# Designing a minibinder for choline-phosphate cytidylyltransferase

The target is choline-phosphate cytidylyltransferase from flowering plants (Mesangiospermae).

Target sequence: MARVSNAKKRQGAKPASALSSTDTSTAAKRKAEDDRPVRVYADGIFDLFHFGHARALEQAKMLFPNTYLLVGCCNDELTYRYKGKTVMTQEERYESLRHCKWVDEVIPDAPWVLTQEFIDKHQIDYVAHDALPYV

Starting binder: QELTKDALLKLIKDSSDLPKEFYEYIKDHHGLSEEQAERLKERIEEAKEEAKNNPEISKSKEAYFLYMWDFIFGR

Structure prediction before any mutation:
């Protein structure tokens, strides 16, 4: 699962680079790249994929005019360790996400806890929060 | 025919057997195989057992519904 601040109000996405101290040269590089899609990451288990999952992903996709939405989905082993056995297999859960029109890329075997290494590897600009409205 | 949290809440919030209504609704809307339906039953029974030990979950049918929804569909 993505790390989520402990805010109780509605949340959009937060800048991935905000995980460390802000750097002026880093900010300038991001401004120079403003024409490329904003890479937004959401993750979850997505067991029993339904309208609420799809609506949340739509909202993440619509956060910016030009968004590339990456969706991480935890595998069966990791999910069993932290949550319990799912109804759908990991392959079924990954495939459900591939059928979701808002999802640009599915990342299988997503980590339970986000790391800076993972963020850098996938060039993630923003992380979407669980607090996004479903309805 | 879309499954949403609010739509399901409105349909079953006053049910005398909310876990059973959860099972039936999900099974029908997802077209579950017999094996998948069995895993859903097991998941719902786990949720029922955990809920017995938490009075905050039992305060109202809405609180119980939201707990079941998050337990089953939690991100």
């Amino acid at each position: 699962m993505a790390r989520v601040s402990n805010a109780k109000k509605r949340q959009g996405a937060k800048p991935a680079s905000a995980l460390s101290s802000t750097d002026t040269s880093t900010a300038a590089k991001r401004k120079a790249e403003d024409d490329r899609p904003v890479r937004v990451y959401a993750d979850g288990i997505f067991d029993l994929f339904h309208f609420g999952h799809a609506r949340a992903l739509e909202q993440a996709k619509m956060l910016f005019p030009n968004t590339y939405l990456l969706v991480g989905c935890c595998n069966d082993e990791l999910t069993y360790r932290y949550k319990g056995k799912t109804v759908m297999t990991q392959e079924e859960r990954y495939e459900s996400l591939r059928h979701c029109k808002w999802v640009d890329e599915v990342i299988p075997d997503a980590p339970w806890v986000l790391t800076q290494e993972f963020i850098d590897k996938h060039q993630i600009d923003y992380v979407a929060h669980d607090a996004l409205p479903y309805v | 025919q879309e499954l949403t949290k609010d739509a399901l809440l409105k349909l079953i919030k006053d049910s005398s057997d909310l876990p059973k209504e959860f099972y039936e609704y999900i099974k029908d809307h997802h077209g579950l195989s017999e094996e998948q339906a069995e895993r859903l039953k097991e998941r719902i029974e786990e949720a029922k057992e955990e809920a017995k030990n938490n009075p905050e979950i039992s305060k109202s049918k809405e609180a119980y519904f939201l707990y079941m929804w998050d337990f089953i569909f939690g991100r």

All structures and binding effects here are computed estimates, which only experiments could confirm.

## Round 1: Q36K

Binder Gln36, in helix 3, rests against target Met88 and hydrogen-bonds to Glu92. According to the prediction, Q36K makes the binder better at holding the target, and the variant becomes the current lead.

Lys36 keeps Met88, adds Val87 and forms a salt bridge with Glu92, although binder Ile26 loses touch with target Leu48. Lysine probably suits this spot because its hydrocarbon stem lies along nonpolar residues while its charged tip meets the acid.

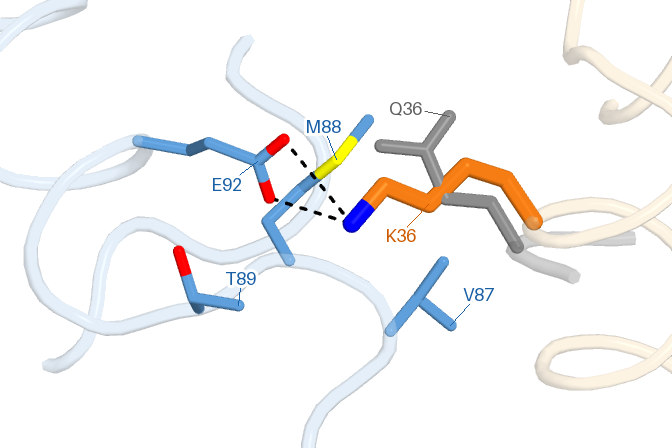
Q36K beside target Val87, Met88 and Glu92, with the old side chain in gray, the new one in orange and target residues in blue. Only one of the repeated predictions is pictured each time, with dashes for its possible hydrogen bonds; the text goes by what most predictions agree on, which may be fewer bonds.

## Round 2: H30F+R75V

Binder His30, in helix 2, touches target Leu48 and hydrogen-bonds to the backbone of Leu48 and Phe49. The binder's terminal Arg75 forms a salt bridge with target Asp43, contacts Gly44, Ile45 and Trp112, and bonds to the backbone of the last two. If the binder takes on H30F+R75V, its engagement will likely be enhanced. Both edits join the current lead.

Phe30 lies against target Leu48 and Phe49. Val75 keeps the main-chain bond to Ile45 and meets Phe46, while binder Phe73 gains a backbone bond to target His53. Nonpolar contact plausibly outweighs the lost polar bonds, but neither edit can be credited separately.

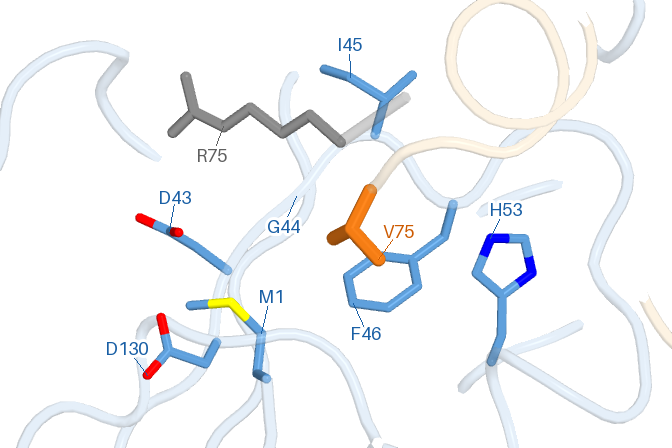
R75V near target Asp43, Gly44, Ile45 and Phe46.

## Round 3: F73Y

Binder Phe73, in helix 5, sits against target Leu48 and His50, and its backbone bonds to His53. In the model, F73Y appears to compromise binding severely, so it is dropped.

Tyr73 touches His50 and bonds to it through the backbone, but loses Leu48 and His53. Binder Leu3 and Thr4 also leave target His50 and Phe51. The added hydroxyl may be too long or too polar for a snug site.

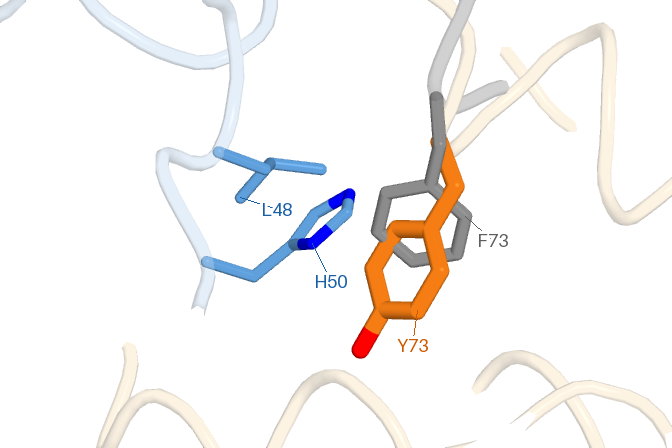
F73Y with target Leu48 and His50.

## Round 4: D6E+E50K

Neither binder Asp6, in helix 1, nor binder Glu50, in helix 3, has a lasting contact with the target. The D6E+E50K variant is predicted to bind about as well as the current lead, which stays.

The new residues also remain out of contact, which probably explains why even a charge reversal is tolerated. Binder Leu3 slips off target His50 at no evident cost.

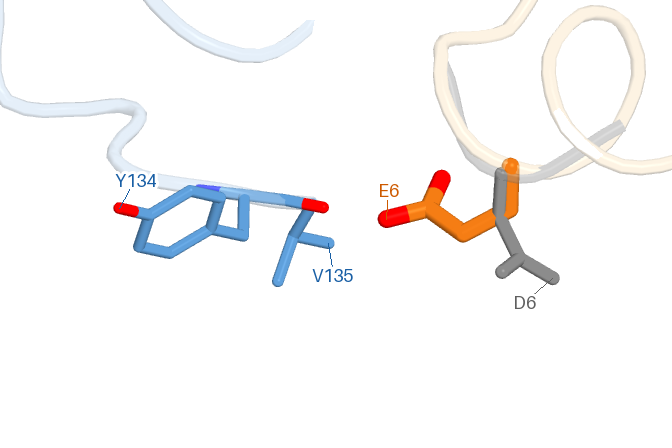
D6E with target Tyr134 and Val135.

## Round 5: L3N

Binder Leu3, in the N-terminal loop, leans on target His50. Here is the computed call for L3N: binding is down. The edit is not kept.

The binder settles differently, with Asn3 against target Phe51 and binder Thr4 no longer touching that ring. Since round 4 tolerated losing the His50 contact, the likelier explanation is that nonpolar leucine helps position this end of the chain.

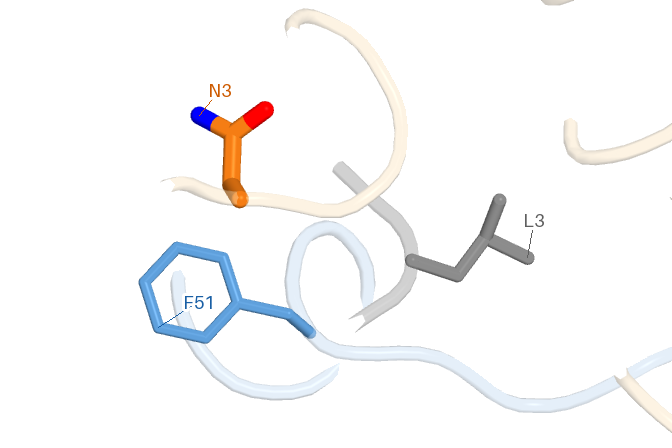
L3N near target Phe51, with the old binder laid onto the new pose.

## Round 6: E2A

Binder Glu2 lies against target Phe51. According to the prediction, E2A leaves the binder no better or worse at holding the target, and the current lead stands.

Ala2 only grazes Phe51, and binder Leu3 again leaves target His50. Glutamate seems to contribute little beside an aromatic face that offers its charge no partner.

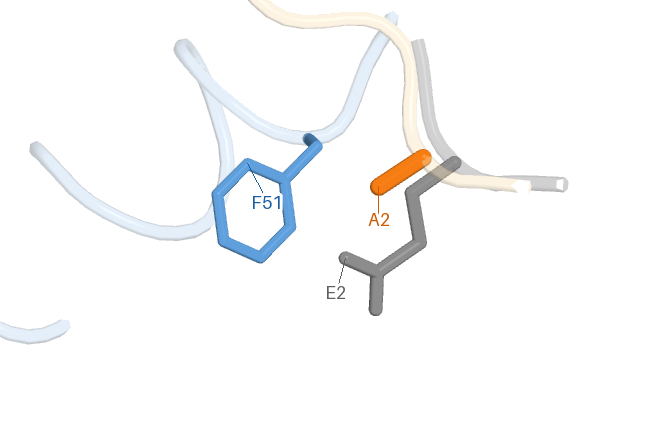
E2A beside target Phe51.

## Round 7: L32M+R43V+F73P

Binder Leu32, in a loop, touches target Val87, and binder Arg43, in helix 3, hydrogen-bonds to the backbone of Lys83. Binder Phe73 engages target Leu48, His50 and His53. With L32M+R43V+F73P, engagement will likely be greatly impaired, and the set is discarded.

The model cannot place this variant reliably, so its contacts are unknown. Proline could distort helix 5, and valine lacks arginine's side-chain hydrogen-bond donors, but the blame cannot be apportioned.

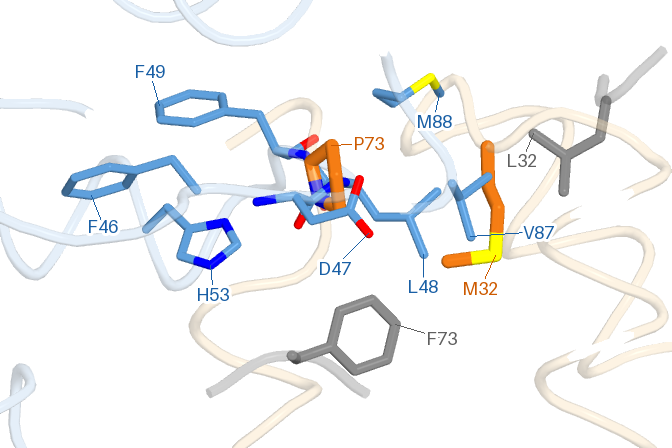
F73P and L32M, with the variant laid onto the earlier design's pose, near target Leu48, Phe49, His53 and Val87.

## Round 8: F73L

Binder Phe73 still rests on target Leu48 and His50, with a backbone bond to His53. In the model, F73L appears to boost binding, and it enters the current lead.

Leu73 preserves these contacts and adds a backbone bond to His50. Binder Gly74 now bonds to target His53, and the main chain of binder Val75 to that of target Phe46. A smaller side chain that remains nonpolar may let the binder's tail settle closer to the target.

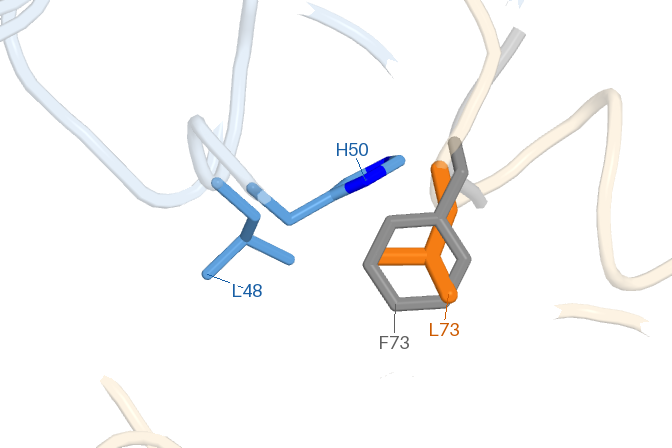
F73L with target Leu48 and His50.

## Round 9: L73N

Binder Leu73 nestles against target Leu48 and His50, and its backbone bonds to His50 and His53. The L73N variant is predicted to bind far worse and is set aside.

No dependable bound arrangement emerges. Asparagine resembles leucine in size and branching, so polarity is the likely problem: an amide is costly to strip of water and poorly repaid beside target Leu48.

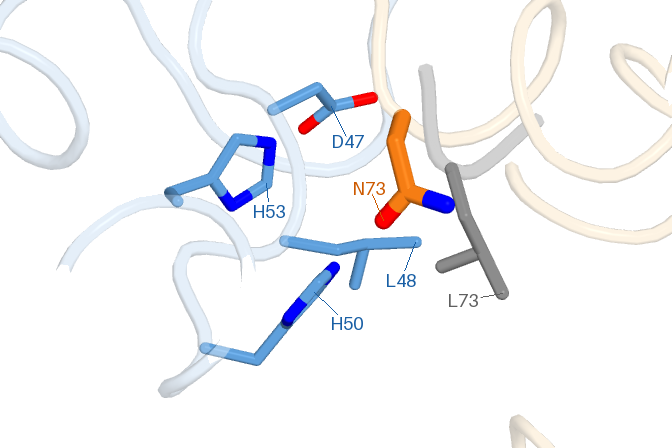
L73N among target Asp47, Leu48, His50 and His53.

## Round 10: V75Y

Binder Val75 touches target Phe46 and makes main-chain hydrogen bonds with Ile45 and Phe46. The computed call for V75Y is that binding is flat, so valine stays.

Tyr75 retains those bonds while its ring meets target His53 and Ala56 instead of Phe46. This suggests that the backbone matters more here than the particular side chain.

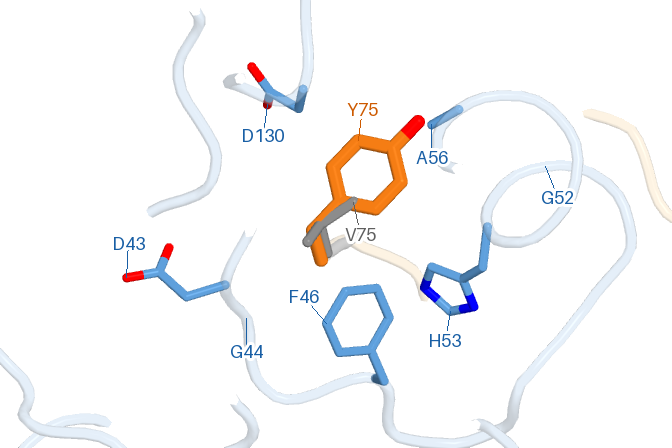
V75Y near target Phe46, His53 and Ala56.

## Round 11: I72F

Binder Ile72, in helix 5, only brushes target Asp47 and Leu48. According to the prediction, I72F makes the binder much worse at holding the target, and it is not adopted.

Phe72 is just as marginal a contact, while binder Glu42 and Arg43 actually gain interactions with target Lys85. The contacts do not explain the loss. The larger ring might disturb the binder's own packing.

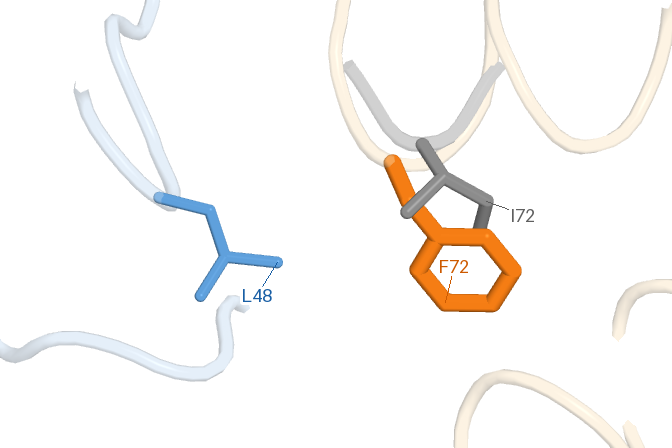
I72F beside target Leu48.

## Round 12: E2L+G74L

Binder Glu2 touches target Phe51, and binder Gly74, in the tail, bonds through its backbone to target His53. If the binder takes on E2L+G74L, its engagement will likely be badly impaired. The current lead is unchanged.

Leu2 loses Phe51. Leu74 keeps the His53 bond and reaches target Ile45 and Lys83, but binder Arg43 loses its bond to Lys83 and binder Val75 leaves the side of target Phe46. Bulk at position 74 may crowd its neighbors, though E2L could contribute.

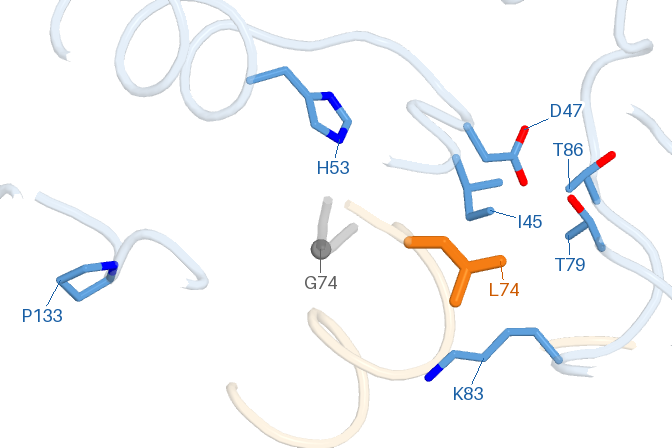
G74L among target Ile45, His53 and Lys83.

## Round 13: F30L+K36R

Binder Phe30 covers target Leu48 and Phe49, while binder Lys36 spans target Val87, Met88 and Glu92. In the model, F30L+K36R appears to compromise binding heavily, and neither edit is kept.

Arg36 reproduces lysine's contacts, including the salt bridge, whereas Leu30 reaches only Leu48. Losing the aromatic pairing with Phe49 is the more visible explanation, but a cost from arginine cannot be excluded.

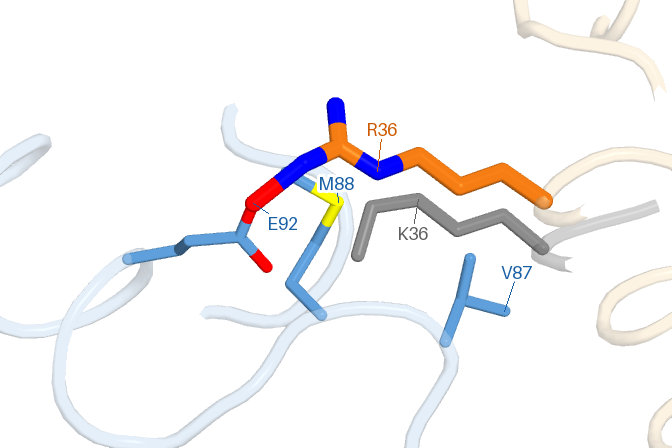
K36R with target Val87, Met88 and Glu92.

## Round 14: E2P+R39I+K41A

Binder Glu2 rests on target Phe51. In helix 3, binder Arg39 touches target Val87 and bonds to the backbone of Thr86 and Val87, but sits near the positive charge of target Lys85. Binder Lys41 has no persistent contact. The E2P+R39I+K41A variant is predicted to bind better and becomes the current lead.

Pro2 stays on Phe51, and Ala41 remains clear of the target. Ile39 gives up the hydrogen bonds and lies against Lys85 and Val87, while binder Glu42 gains a salt bridge with Lys85. Exchanging repulsion for attraction is a plausible reason, although no edit is isolated.

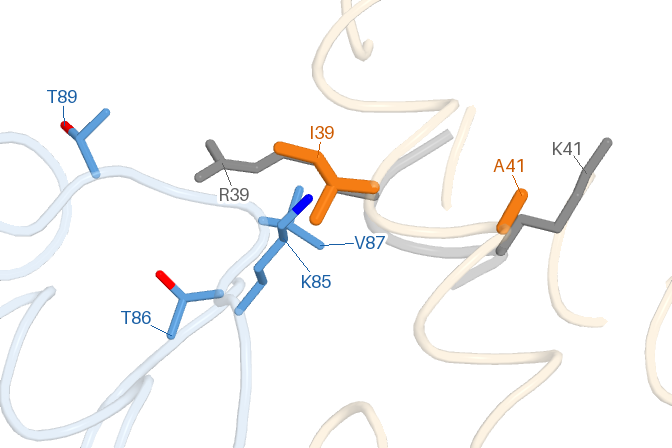
R39I and K41A near target Lys85, Thr86 and Val87.

## Round 15: P2L+W69E

Binder Pro2 contacts target Phe51, and binder Trp69, in helix 5, lies against target His50. The computed call for P2L+W69E is that binding is sharply down. The pair is rejected.

Leu2 only skims Phe51, and Glu69 has no lasting partner. Binder Thr4 loses Phe51, and binder Arg43 its bonds to target Lys83 and Lys85, although binder Phe30 gains target Met88. Removing the broad tryptophan ring may loosen the interface, with P2L possibly sharing the blame.

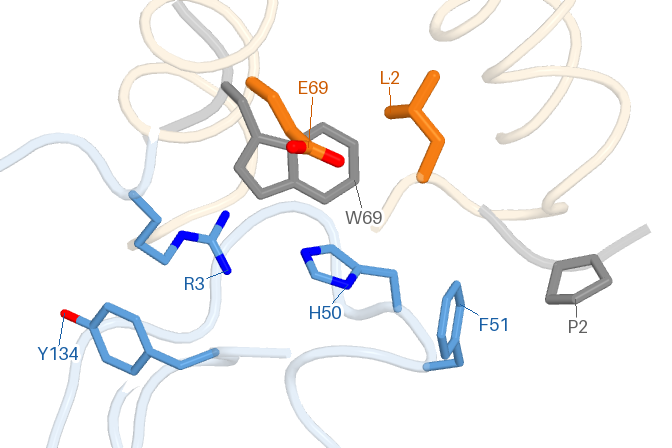
W69E and P2L near target His50 and Phe51.

## Round 16: L73I

Binder Leu73 lies against target Leu48 and His50, with backbone bonds to His50 and His53. According to the prediction, L73I makes the binder far worse at holding the target, so leucine stays.

Ile73 keeps all these contacts, but binder Val75 loses its main-chain bond to target Phe46. That alone hardly explains so large a drop. Isoleucine branches nearer the backbone than leucine or phenylalanine, which may strain the helix and misalign the tail.

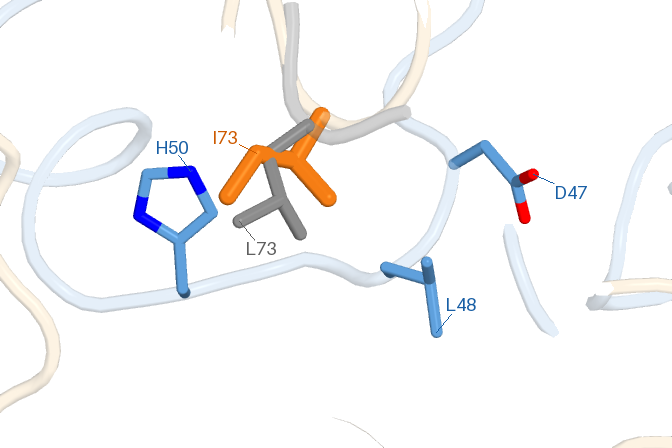
L73I with target Asp47, Leu48 and His50.

## Round 17: P2F+W69Y+G74H

Binder Pro2, Trp69 and Gly74 meet target Phe51, His50 and His53, respectively. With P2F+W69Y+G74H, engagement will likely be severely impaired, and the current lead is retained.

Phe2 keeps Phe51, but Tyr69 scarcely reaches His50. His74 turns to target Ser5 and Leu132, and binder Lys5 gains target Tyr134. Binder positions 73 and 74 both lose their bonds to His53, and binder Val75 loses its Ile45 bond and its packing against Phe46. A dislodged tail is a likely cause, though the edits cannot be separated.

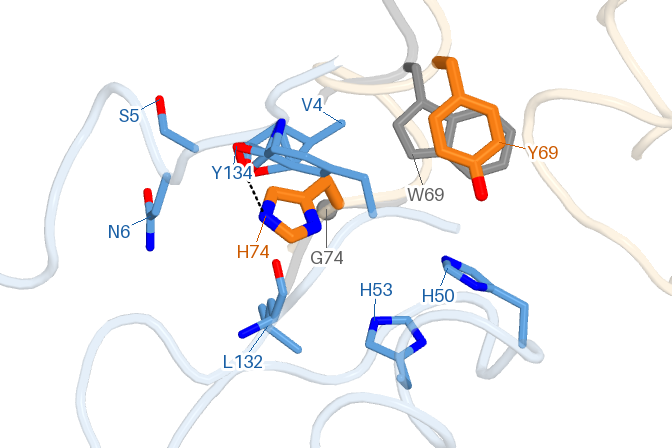
G74H and W69Y near target Ser5, His50, His53 and Leu132.

## Round 18: P2I+K5H+G74F

Binder Pro2 touches target Phe51, binder Lys5 in helix 1 grazes target Tyr134, and binder Gly74 bonds to target His53. In the model, P2I+K5H+G74F appears to compromise binding greatly. The set is dropped.

The binder sits differently, with Ile2 and His5 out of contact. Phe74 reaches target Ile45 and Lys83 but forfeits the His53 bond. Binder Arg43 loses its bond to Lys83, and binder Val75 its Ile45 bond and Phe46 packing. Crowding at position 74 again seems plausible, but every replacement of Gly74 also comes with an edit at position 2.

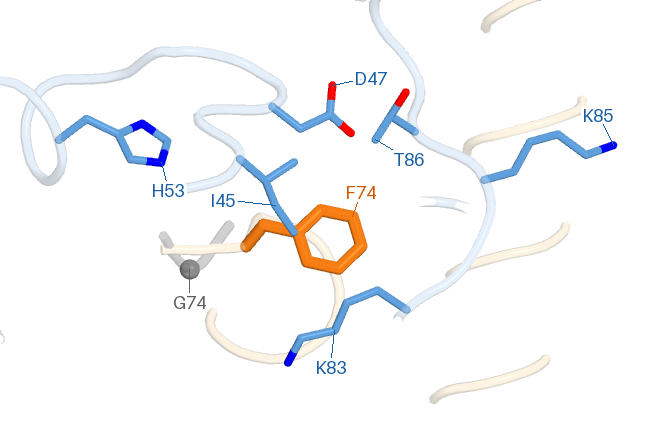
G74F among target Ile45, His53 and Lys83.

## Round 19: K5R

Binder Lys5 makes only glancing contact with target Tyr134. The K5R variant is predicted to bind about as well, and the current lead stays.

Arg5 touches target Val135 just as lightly. The charge is conserved and the position peripheral, so there is probably little to gain or lose.

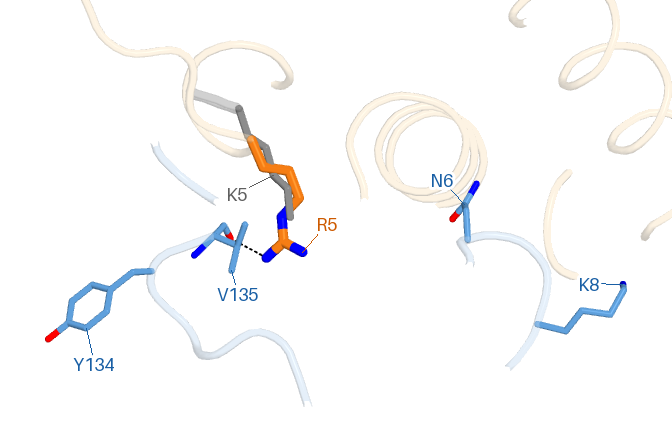
K5R near target Tyr134 and Val135.

## The final design and what the target favors

The best design is the lead from round 14, carrying E2P+H30F+Q36K+R39I+K41A+F73L+R75V. Its interface is modelled with confidence, and it is predicted to bind far better than the starting binder.

Final binder: QPLTKDALLKLIKDSSDLPKEFYEYIKDHFGLSEEKAEILAERIEEAKEEAKNNPEISKSKEAYFLYMWDFILGV

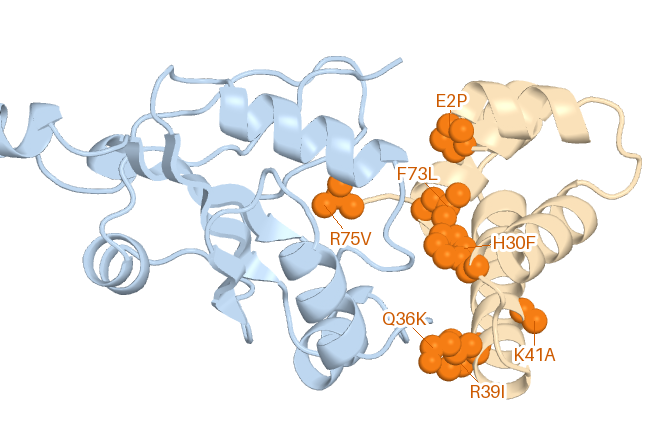
The final complex, with the target pale blue, the binder pale orange and side chains that differ from the start as orange spheres.

Along the target's stretch from Ile45 to His53, the predictions favor close nonpolar packing with backbone hydrogen bonds. Binder position 73 is especially selective. Leucine does best and phenylalanine is workable, while tyrosine, asparagine and even isoleucine fare far worse. Position 75 accepts valine or tyrosine with its main chain bonded to the target, and position 72 prefers isoleucine to phenylalanine. On evidence from combined edits, the favored binder also has Phe30 against target Leu48 and Phe49, Trp69 against target His50, and a compact Gly74.

Along the target's stretch from Lys83 to Glu92, the predictions favor nonpolar contact with Val87 and complementary charges around it. Binder Leu32, Ile39 and Leu40 cover Val87, binder Lys36 pairs with target Glu92, and binder Glu42 with target Lys85. Binder Arg43 bonds to the backbone of target Lys83 and Lys85.

At the edge, binder Pro2 and Thr4 rest on target Phe51, and leucine is preferred to asparagine at position 3. The edits tried at positions 5, 6 and 50 bring no predicted gain. The changes to avoid are polar or ill-shaped side chains at position 73, a bulky ring at 72 and, more tentatively, bulk at 74, smaller residues at 30 and 69, and positive charge at 39 facing target Lys85.